Q: What are the two sequences?

A: The target is a response regulator transcription factor from Streptomyces, possibly a single domain of it: MRRTGELTPAERDVLCLLGAGLSNAEIADQLYLSAGTVKAHISRILTRTGCATRVQAAVLAHEAGLLTNRWALP

The starting binder is a nanobody, numbered sequentially along its chain: QVQLQESGGGLVQPGGSLRLSCAASGRIFSLDAMSWFRQAPGKEREFVATALWSGALTFYADSVQGRFTVSRDNAKNTVYLQMNSLKPEDTAVYYCAIREFVRGRRGPLYWGQGTQVTVSS

Modelled complex:
Amino acid sequence: MRRTGELTPAERDVLCLLGAGLSNAEIADQLYLSAGTVKAHISRILTRTGCATRVQAAVLAHEAGLLTNRWALP
Amino acid sequence: QVQLQESGGGLVQPGGSLRLSCAASGRIFSLDAMSWFRQAPGKEREFVATALWSGALTFYADSVQGRFTVSRDNAKNTVYLQMNSLKPEDTAVYYCAIREFVRGRRGPLYWGQGTQVTVSS
């Protein structure tokens, strides 16, 4: 059982990036963060969502509808 | 292709507040990130804050955490930096930047011209 409604808006955004298939390096580049900081955020999200892996988190993002056409060109 | 214009800088007393704006022209996509940097005289440009364009995701440098807040108005293609509890060490030229997202490689970085913030009694 996975719950995304308990996530902060920031955690939800990181989950969306995982679901969009961004690597830690891509996330770090976009957010001007160190690799360590990105890893820590992902670890917290995995714990909060009950996911053991980033693949499970990516699946969760899709199941929860977090990846609708937000990245489509207007 | 994206052009950035900062505004809102000025002179303010310690403890005061300012709100900076960064207006972007051109298309901004959901995975693009808007960031604020600052450069004090004789120092390297340093990171201040970043926000993902399409979400609530924000990150702050330790030196400004709890005092500065990023927000945005998507309809105006504008990002804001609300600066509270200002200190003399916040004195710098503040720059807005956008990092375009490109899959598989580091995307290009576009800079604004900067706006001066001076915190002095």

All structures and outcomes here are computed, and none is confirmed by experiment.

Q: Where does the nanobody sit?

A: On a largely helical surface. CDR1 reaches target Q30, R70, W71 and P74, while CDR2 covers target P9, A10, D13, V14, L31, L33 and H41. CDR3 meets target Q30 and the acidic E26 and D29, and framework F37 and F47 rest against target Y32.

Q: The first candidate pairs R27F in CDR1 with L57W in CDR2. Gain, loss or neutral for binding?

A: A large predicted loss. Binder R27 originally lies against target P74, and binder L57 nestles among target A10, D13, V14 and L31. The mutant has no reliable placement. Tryptophan may be too bulky there, but either mutation could be responsible.

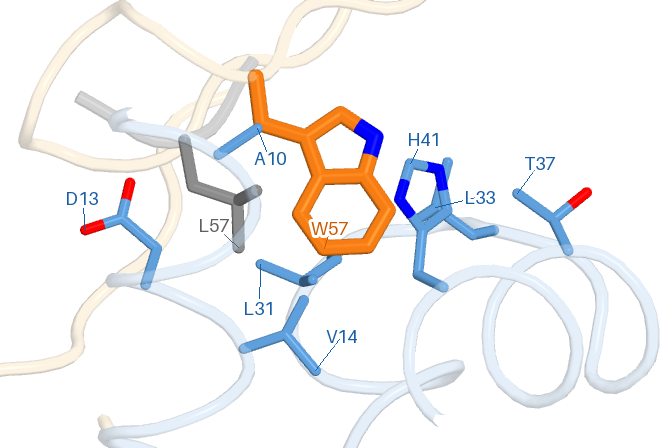
L57W near target A10, D13, V14 and L31, with the old side chain gray, the new one orange and target residues blue. Here and below, any dashes link polar atoms that lie close in one sampled model; only those that persist from model to model count as bonds in the text.

Q: Is R103M, in CDR3, likely to harm binding?

A: Yes, it is predicted to bind worse. The arginine forms a salt bridge with target E26 and hydrogen bonds to the backbone of target A20 and G21. Methionine's side chain can do neither, which may be why its pose is uncertain.

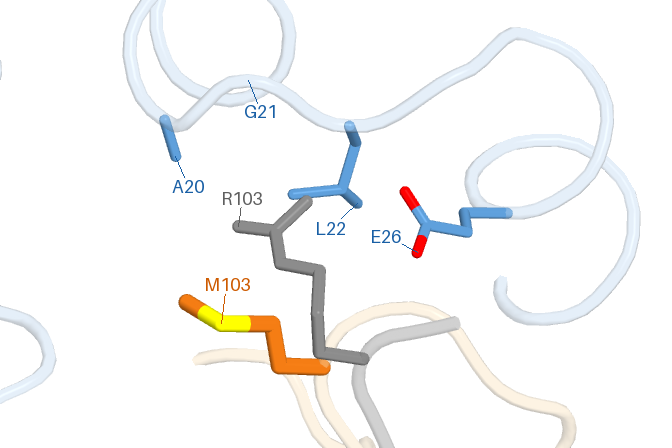
R103M laid onto the earlier pose, beside target A20, G21, L22 and E26.

Q: Evaluate R99Y, also in CDR3: better binder, worse or equivalent?

A: Worse, as modelled. Binder R99 lies along target D29 and Q30, hydrogen bonding to both. A rigid, neutral ring probably suits this polar edge less than a flexible cation does, and no dependable complex emerges.

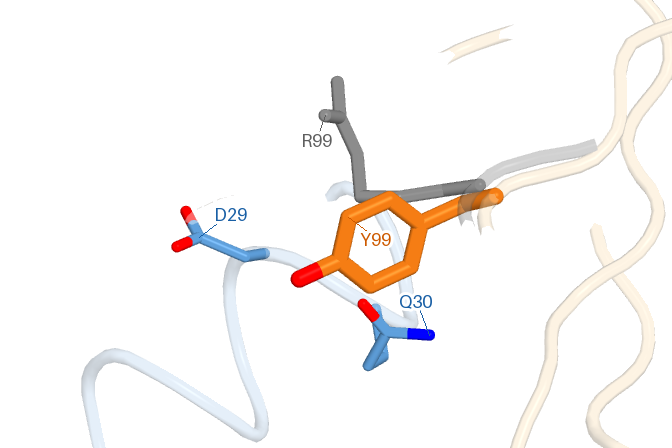
R99Y laid onto the earlier pose, beside target D29 and Q30.

Q: Does L31Y in CDR1, together with F101I in CDR3, tend to improve or spoil binding?

A: It improves predicted binding and becomes the running best. Binder L31 touches target Q30 and W71, whereas tyrosine reaches C16, T68 and W71 and hydrogen bonds to the L66 backbone. Binder 101 moves from target L22, E26 and Q30 to Q30 and W71.

The pose shifts, bringing binder W53 against target C16 and D13, with a hydrogen bond to the latter, while binder S30, T50 and A56 give up contacts. The new seating may explain the gain, but neither mutation can take the credit alone.

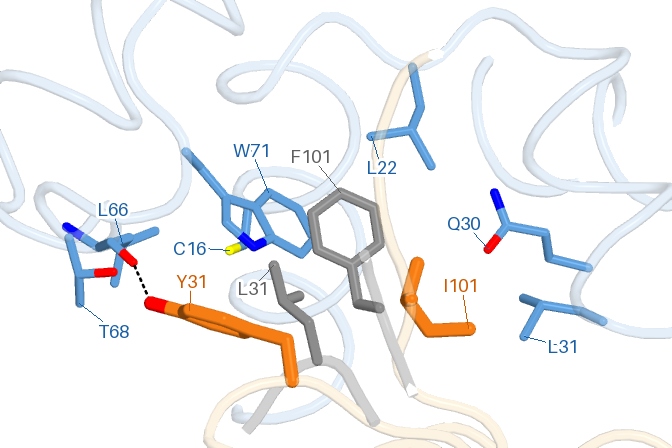
L31Y and F101I, with the old binder laid onto the new pose, among target C16, Q30, L66, T68 and W71.

Q: Should I prioritize Y31G with I101V, at those same positions?

A: No, predicted binding falls steeply. Glycine removes the ring lying against target C16, T68 and W71, and valine shortens the side chain meeting Q30 and W71. Lost packing could explain the unresolved pose, though the two effects are inseparable.

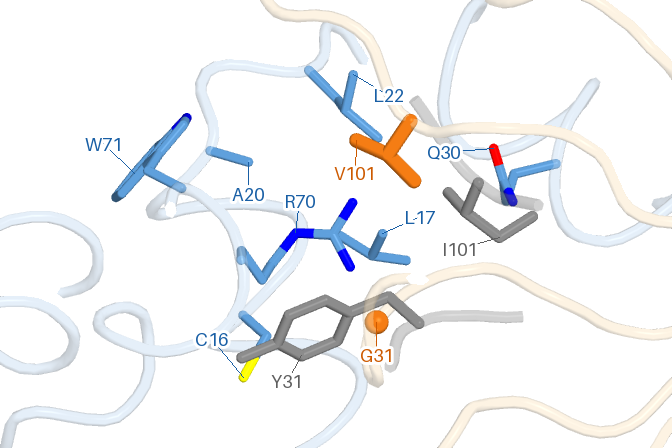
Y31G and I101V near target C16, Q30, R70 and W71.

Q: How would you label I101M alone?

A: A large computed loss, with no trustworthy pose. Methionine is still hydrophobic, so the spot by target Q30 and W71 seems to care about shape, preferring compact, branched isoleucine to a longer, floppier chain.

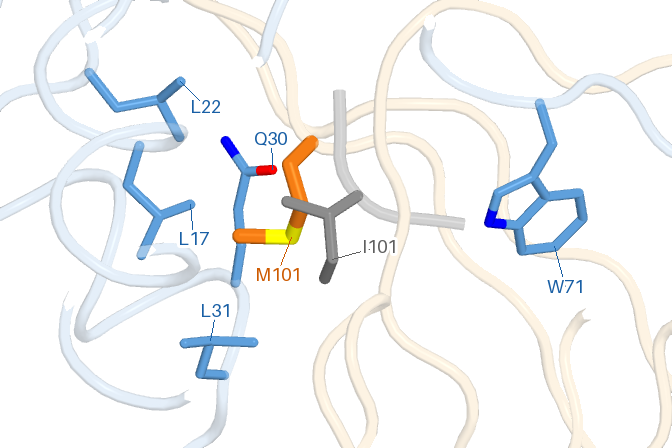
I101M near target L17, L22, Q30 and W71.

Q: Are Y31W and S35G, both in CDR1, likely to be harmful together?

A: Yes, predicted binding is far worse, and the placement becomes uncertain. Tryptophan is larger and lacks the tyrosine hydroxyl suited to bonding with the target L66 backbone. Binder S35 only grazes target Y32, but glycine could loosen the binder's fold, so neither mutation is cleared.

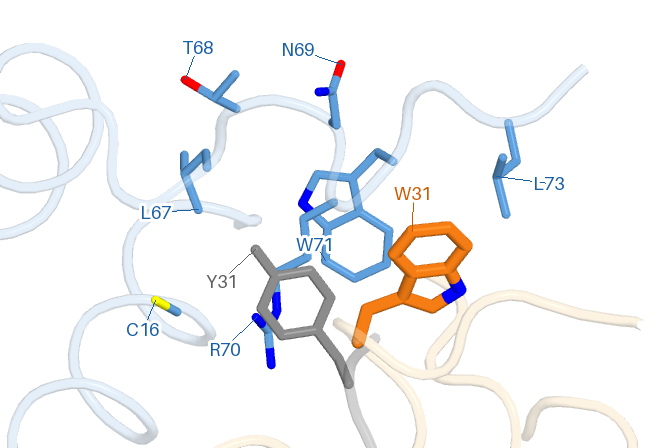
Y31W near target C16, T68, R70 and W71.

Q: Is L109F, in CDR3, better, worse or equivalent?

A: Worse in the prediction. Leucine hardly reaches target Y32, and phenylalanine does settle against it. However, binder Y31 leaves target C16, and the hydrogen bonds from binder R99 to target Y32 and binder G104 to target E26 disappear. The extra bulk seems to disturb the wider fit.

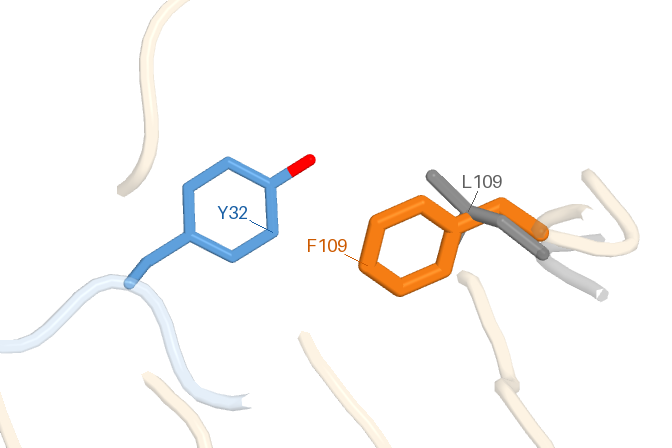
L109F beside target Y32.

Q: Does W53R with L57R, both in CDR2, help or hurt?

A: It is expected to hurt badly. Binder W53 hydrogen bonds to target D13 and covers C16 and L17, while binder L57 touches target A10 and D13. Arginines might seem natural partners for an aspartate, yet no convincing pose results. Losing the ring or crowding in positive charge could each be the cause.

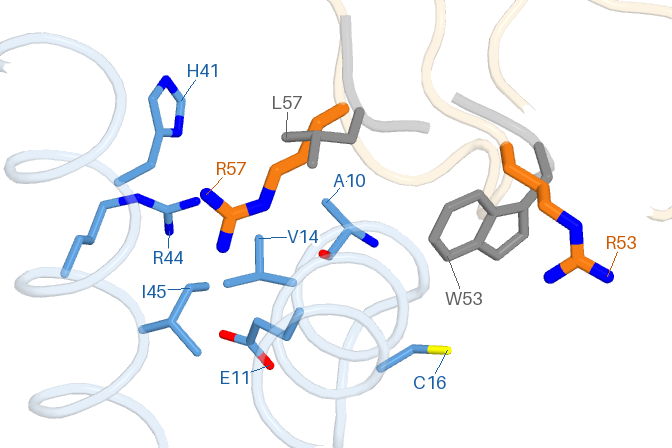
W53R and L57R laid onto the earlier pose, near target A10, V14, C16, H41 and R44.

Q: Is S54R, in the same loop, worth prioritizing?

A: No, modelled binding drops sharply and the complex is poorly defined. Serine hydrogen bonds to target D13 at close range. Arginine offers a complementary charge but is probably too long for that geometry.

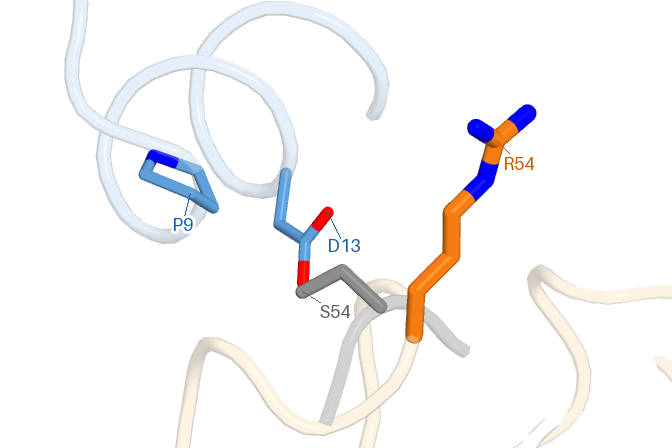
S54R laid onto the earlier pose, beside target P9 and D13.

Q: And L57N: gain, loss or neutral?

A: A large predicted gain, making it the running best. Leucine simply rests against target A10 and D13. Asparagine keeps the A10 contact and hydrogen bonds to the A10 backbone, D13 and H41, while binder S54 adds a backbone bond to target D13.

Satisfying these polar groups with a short amide apparently outweighs losing the salt bridge from binder E100 to target R70 and the contact of binder I101 with target Q30.

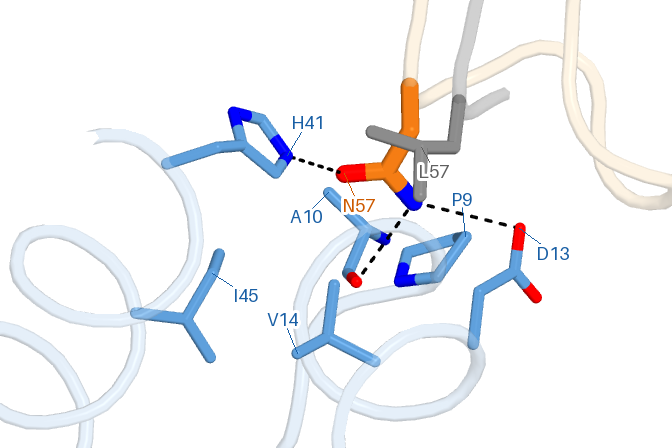
L57N among target A10, D13, V14 and H41.

Q: Is G107K, in CDR3, likely to do harm?

A: No, it is predicted to be about neutral, and the running best stands. Lysine finds no lasting partner, and the backbone bonds from binder 107 and R105 to target Q30 go. In possible compensation, binder E100 regains target R70 and binder I101 regains target Q30.

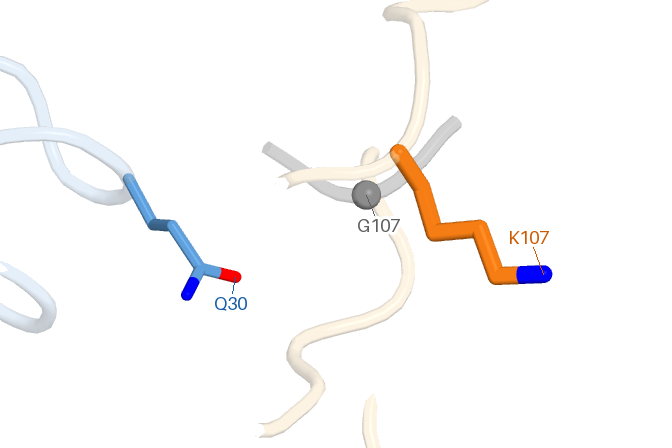
G107K beside target Q30.

Q: How does G107S compare with the running best?

A: Roughly equivalent, as computed, so it is not kept. Serine also has no stable contact, and the same bonds go, along with binder R106's packing against target D29. The E100 and I101 contacts return, and binder L109 meets target Y32. The loop seems able to trade contacts evenly.

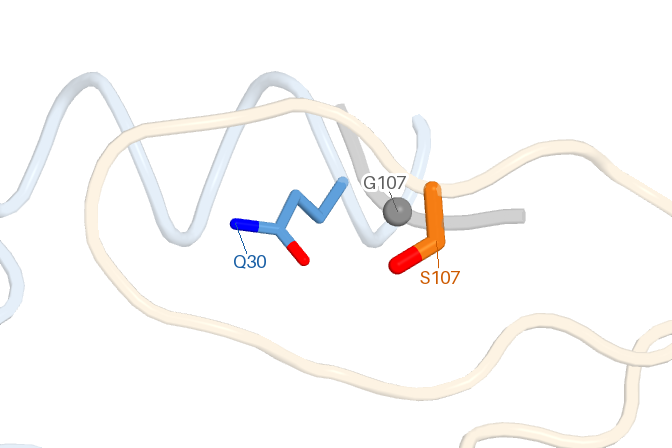
G107S beside target Q30.

Q: Does A56L, in CDR2, improve or spoil binding?

A: It spoils predicted binding. Both side chains touch target P9 and A10, and the mutant even adds contacts from binder S54 to target P9 and binder I101 to target L17. The contacts don't explain this loss.

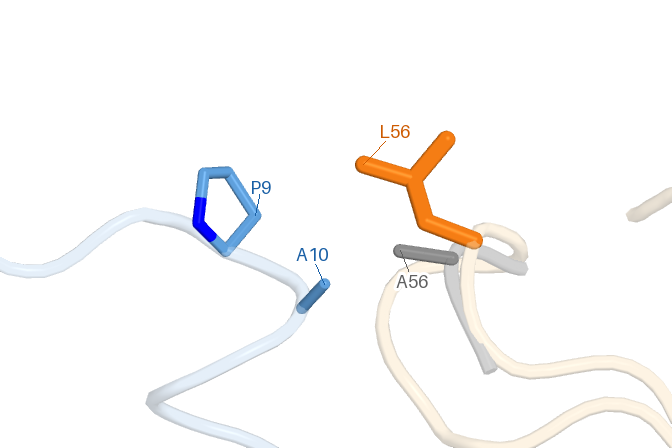
A56L beside target P9 and A10.

Q: Should L52S, also in CDR2, be a priority?

A: No, expected binding falls a long way. Binder L52 makes a hydrophobic contact with target L31. Serine hydrogen bonds to target D13 instead, and the nanobody adopts a different pose, suggesting that the leucine pairing holds it in register.

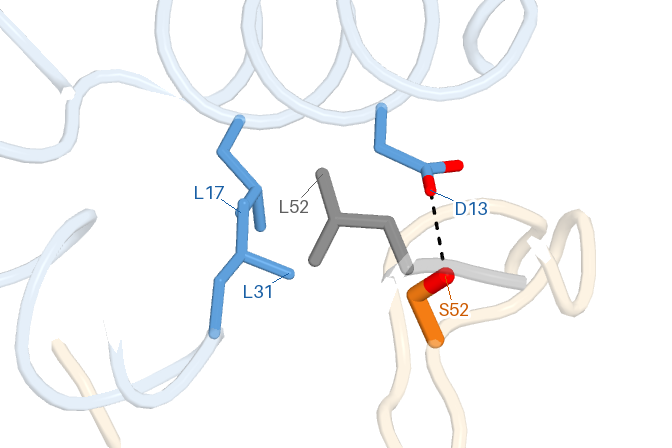
L52S near target D13, L17 and L31.

Q: What label does L109V, in CDR3, get?

A: A predicted gain, and it becomes the running best. Valine, like leucine, only skims target Y32. Elsewhere, binder E100 recovers its salt bridge with target R70, and binder I101 meets target Q30 and forms a backbone bond with R70, though binder F59 leaves target T37. Given phenylalanine's result, a smaller side chain may let CDR3 settle better.

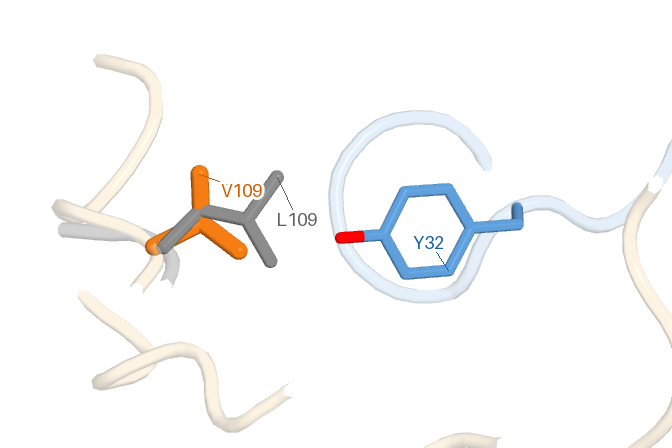
L109V beside target Y32.

Q: Is S54Q, in CDR2, likely to be harmful?

A: Yes, severely so in the prediction, with no credible pose. Binder S54 bonds to target D13 through both side chain and backbone. Glutamine can hydrogen bond too, but like arginine it probably overshoots.

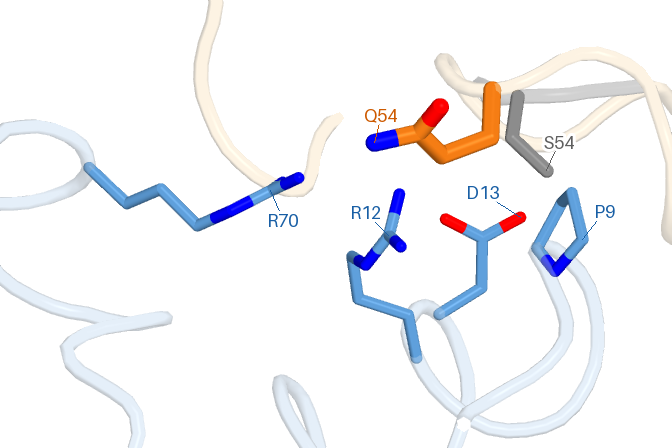
S54Q near target P9, R12, D13 and R70.

Q: Evaluate I101W with G107R, both in CDR3.

A: A far worse binder, as modelled, with its position unresolved. Binder I101 touches target Q30 and bonds to R70, and binder G107 bonds to target Q30. Since 107 tolerates lysine in an earlier candidate, the bulky tryptophan is the likelier cause, though it is not tested alone.

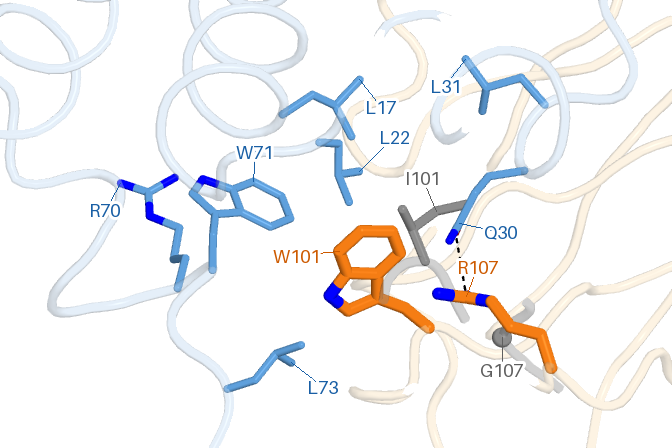
I101W and G107R near target L17, L22, Q30, R70 and W71.

Q: Which design is best overall?

A: The one carrying L31Y, L57N, F101I and L109V, which has a confidently modelled interface and is predicted to bind far better than the start: QVQLQESGGGLVQPGGSLRLSCAASGRIFSYDAMSWFRQAPGKEREFVATALWSGANTFYADSVQGRFTVSRDNAKNTVYLQMNSLKPEDTAVYYCAIREIVRGRRGPVYWGQGTQVTVSS

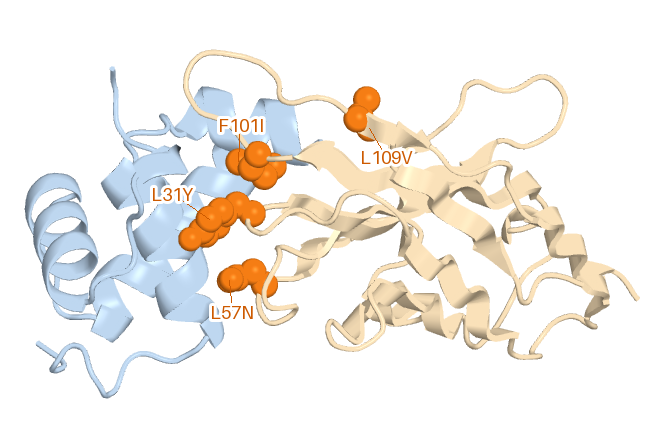
The whole final complex, with the target pale blue, the binder pale orange and side chains that differ from the start as orange spheres.

Q: What does this target want from a binder?

A: The predictions favor short polar side chains around target D13: serine at binder 54 and asparagine at 57, which also reaches target A10 and H41. Beside them, they favor hydrophobic cover, with binder L52 on target L31 and binder W53 over target C16 and L17. Binder Y31 sits against target C16, R70 and W71, and binder I101 against Q30, though their benefit is seen only as a pair.

In CDR3, the predictions favor keeping R99 and R103, which hydrogen bond to the target backbone, and a small valine at 109. Binder E100 and R106 pair with target R70 and D29, and framework F37 and F47 flank target Y32, but these go untested. Position 107 tolerates lysine or serine.

Avoid long side chains at binder 54, extra bulk at 56 or 109, methionine at 101 and serine at 52. An added contact or a matching charge is not enough if it unsettles the rest of the predicted fit.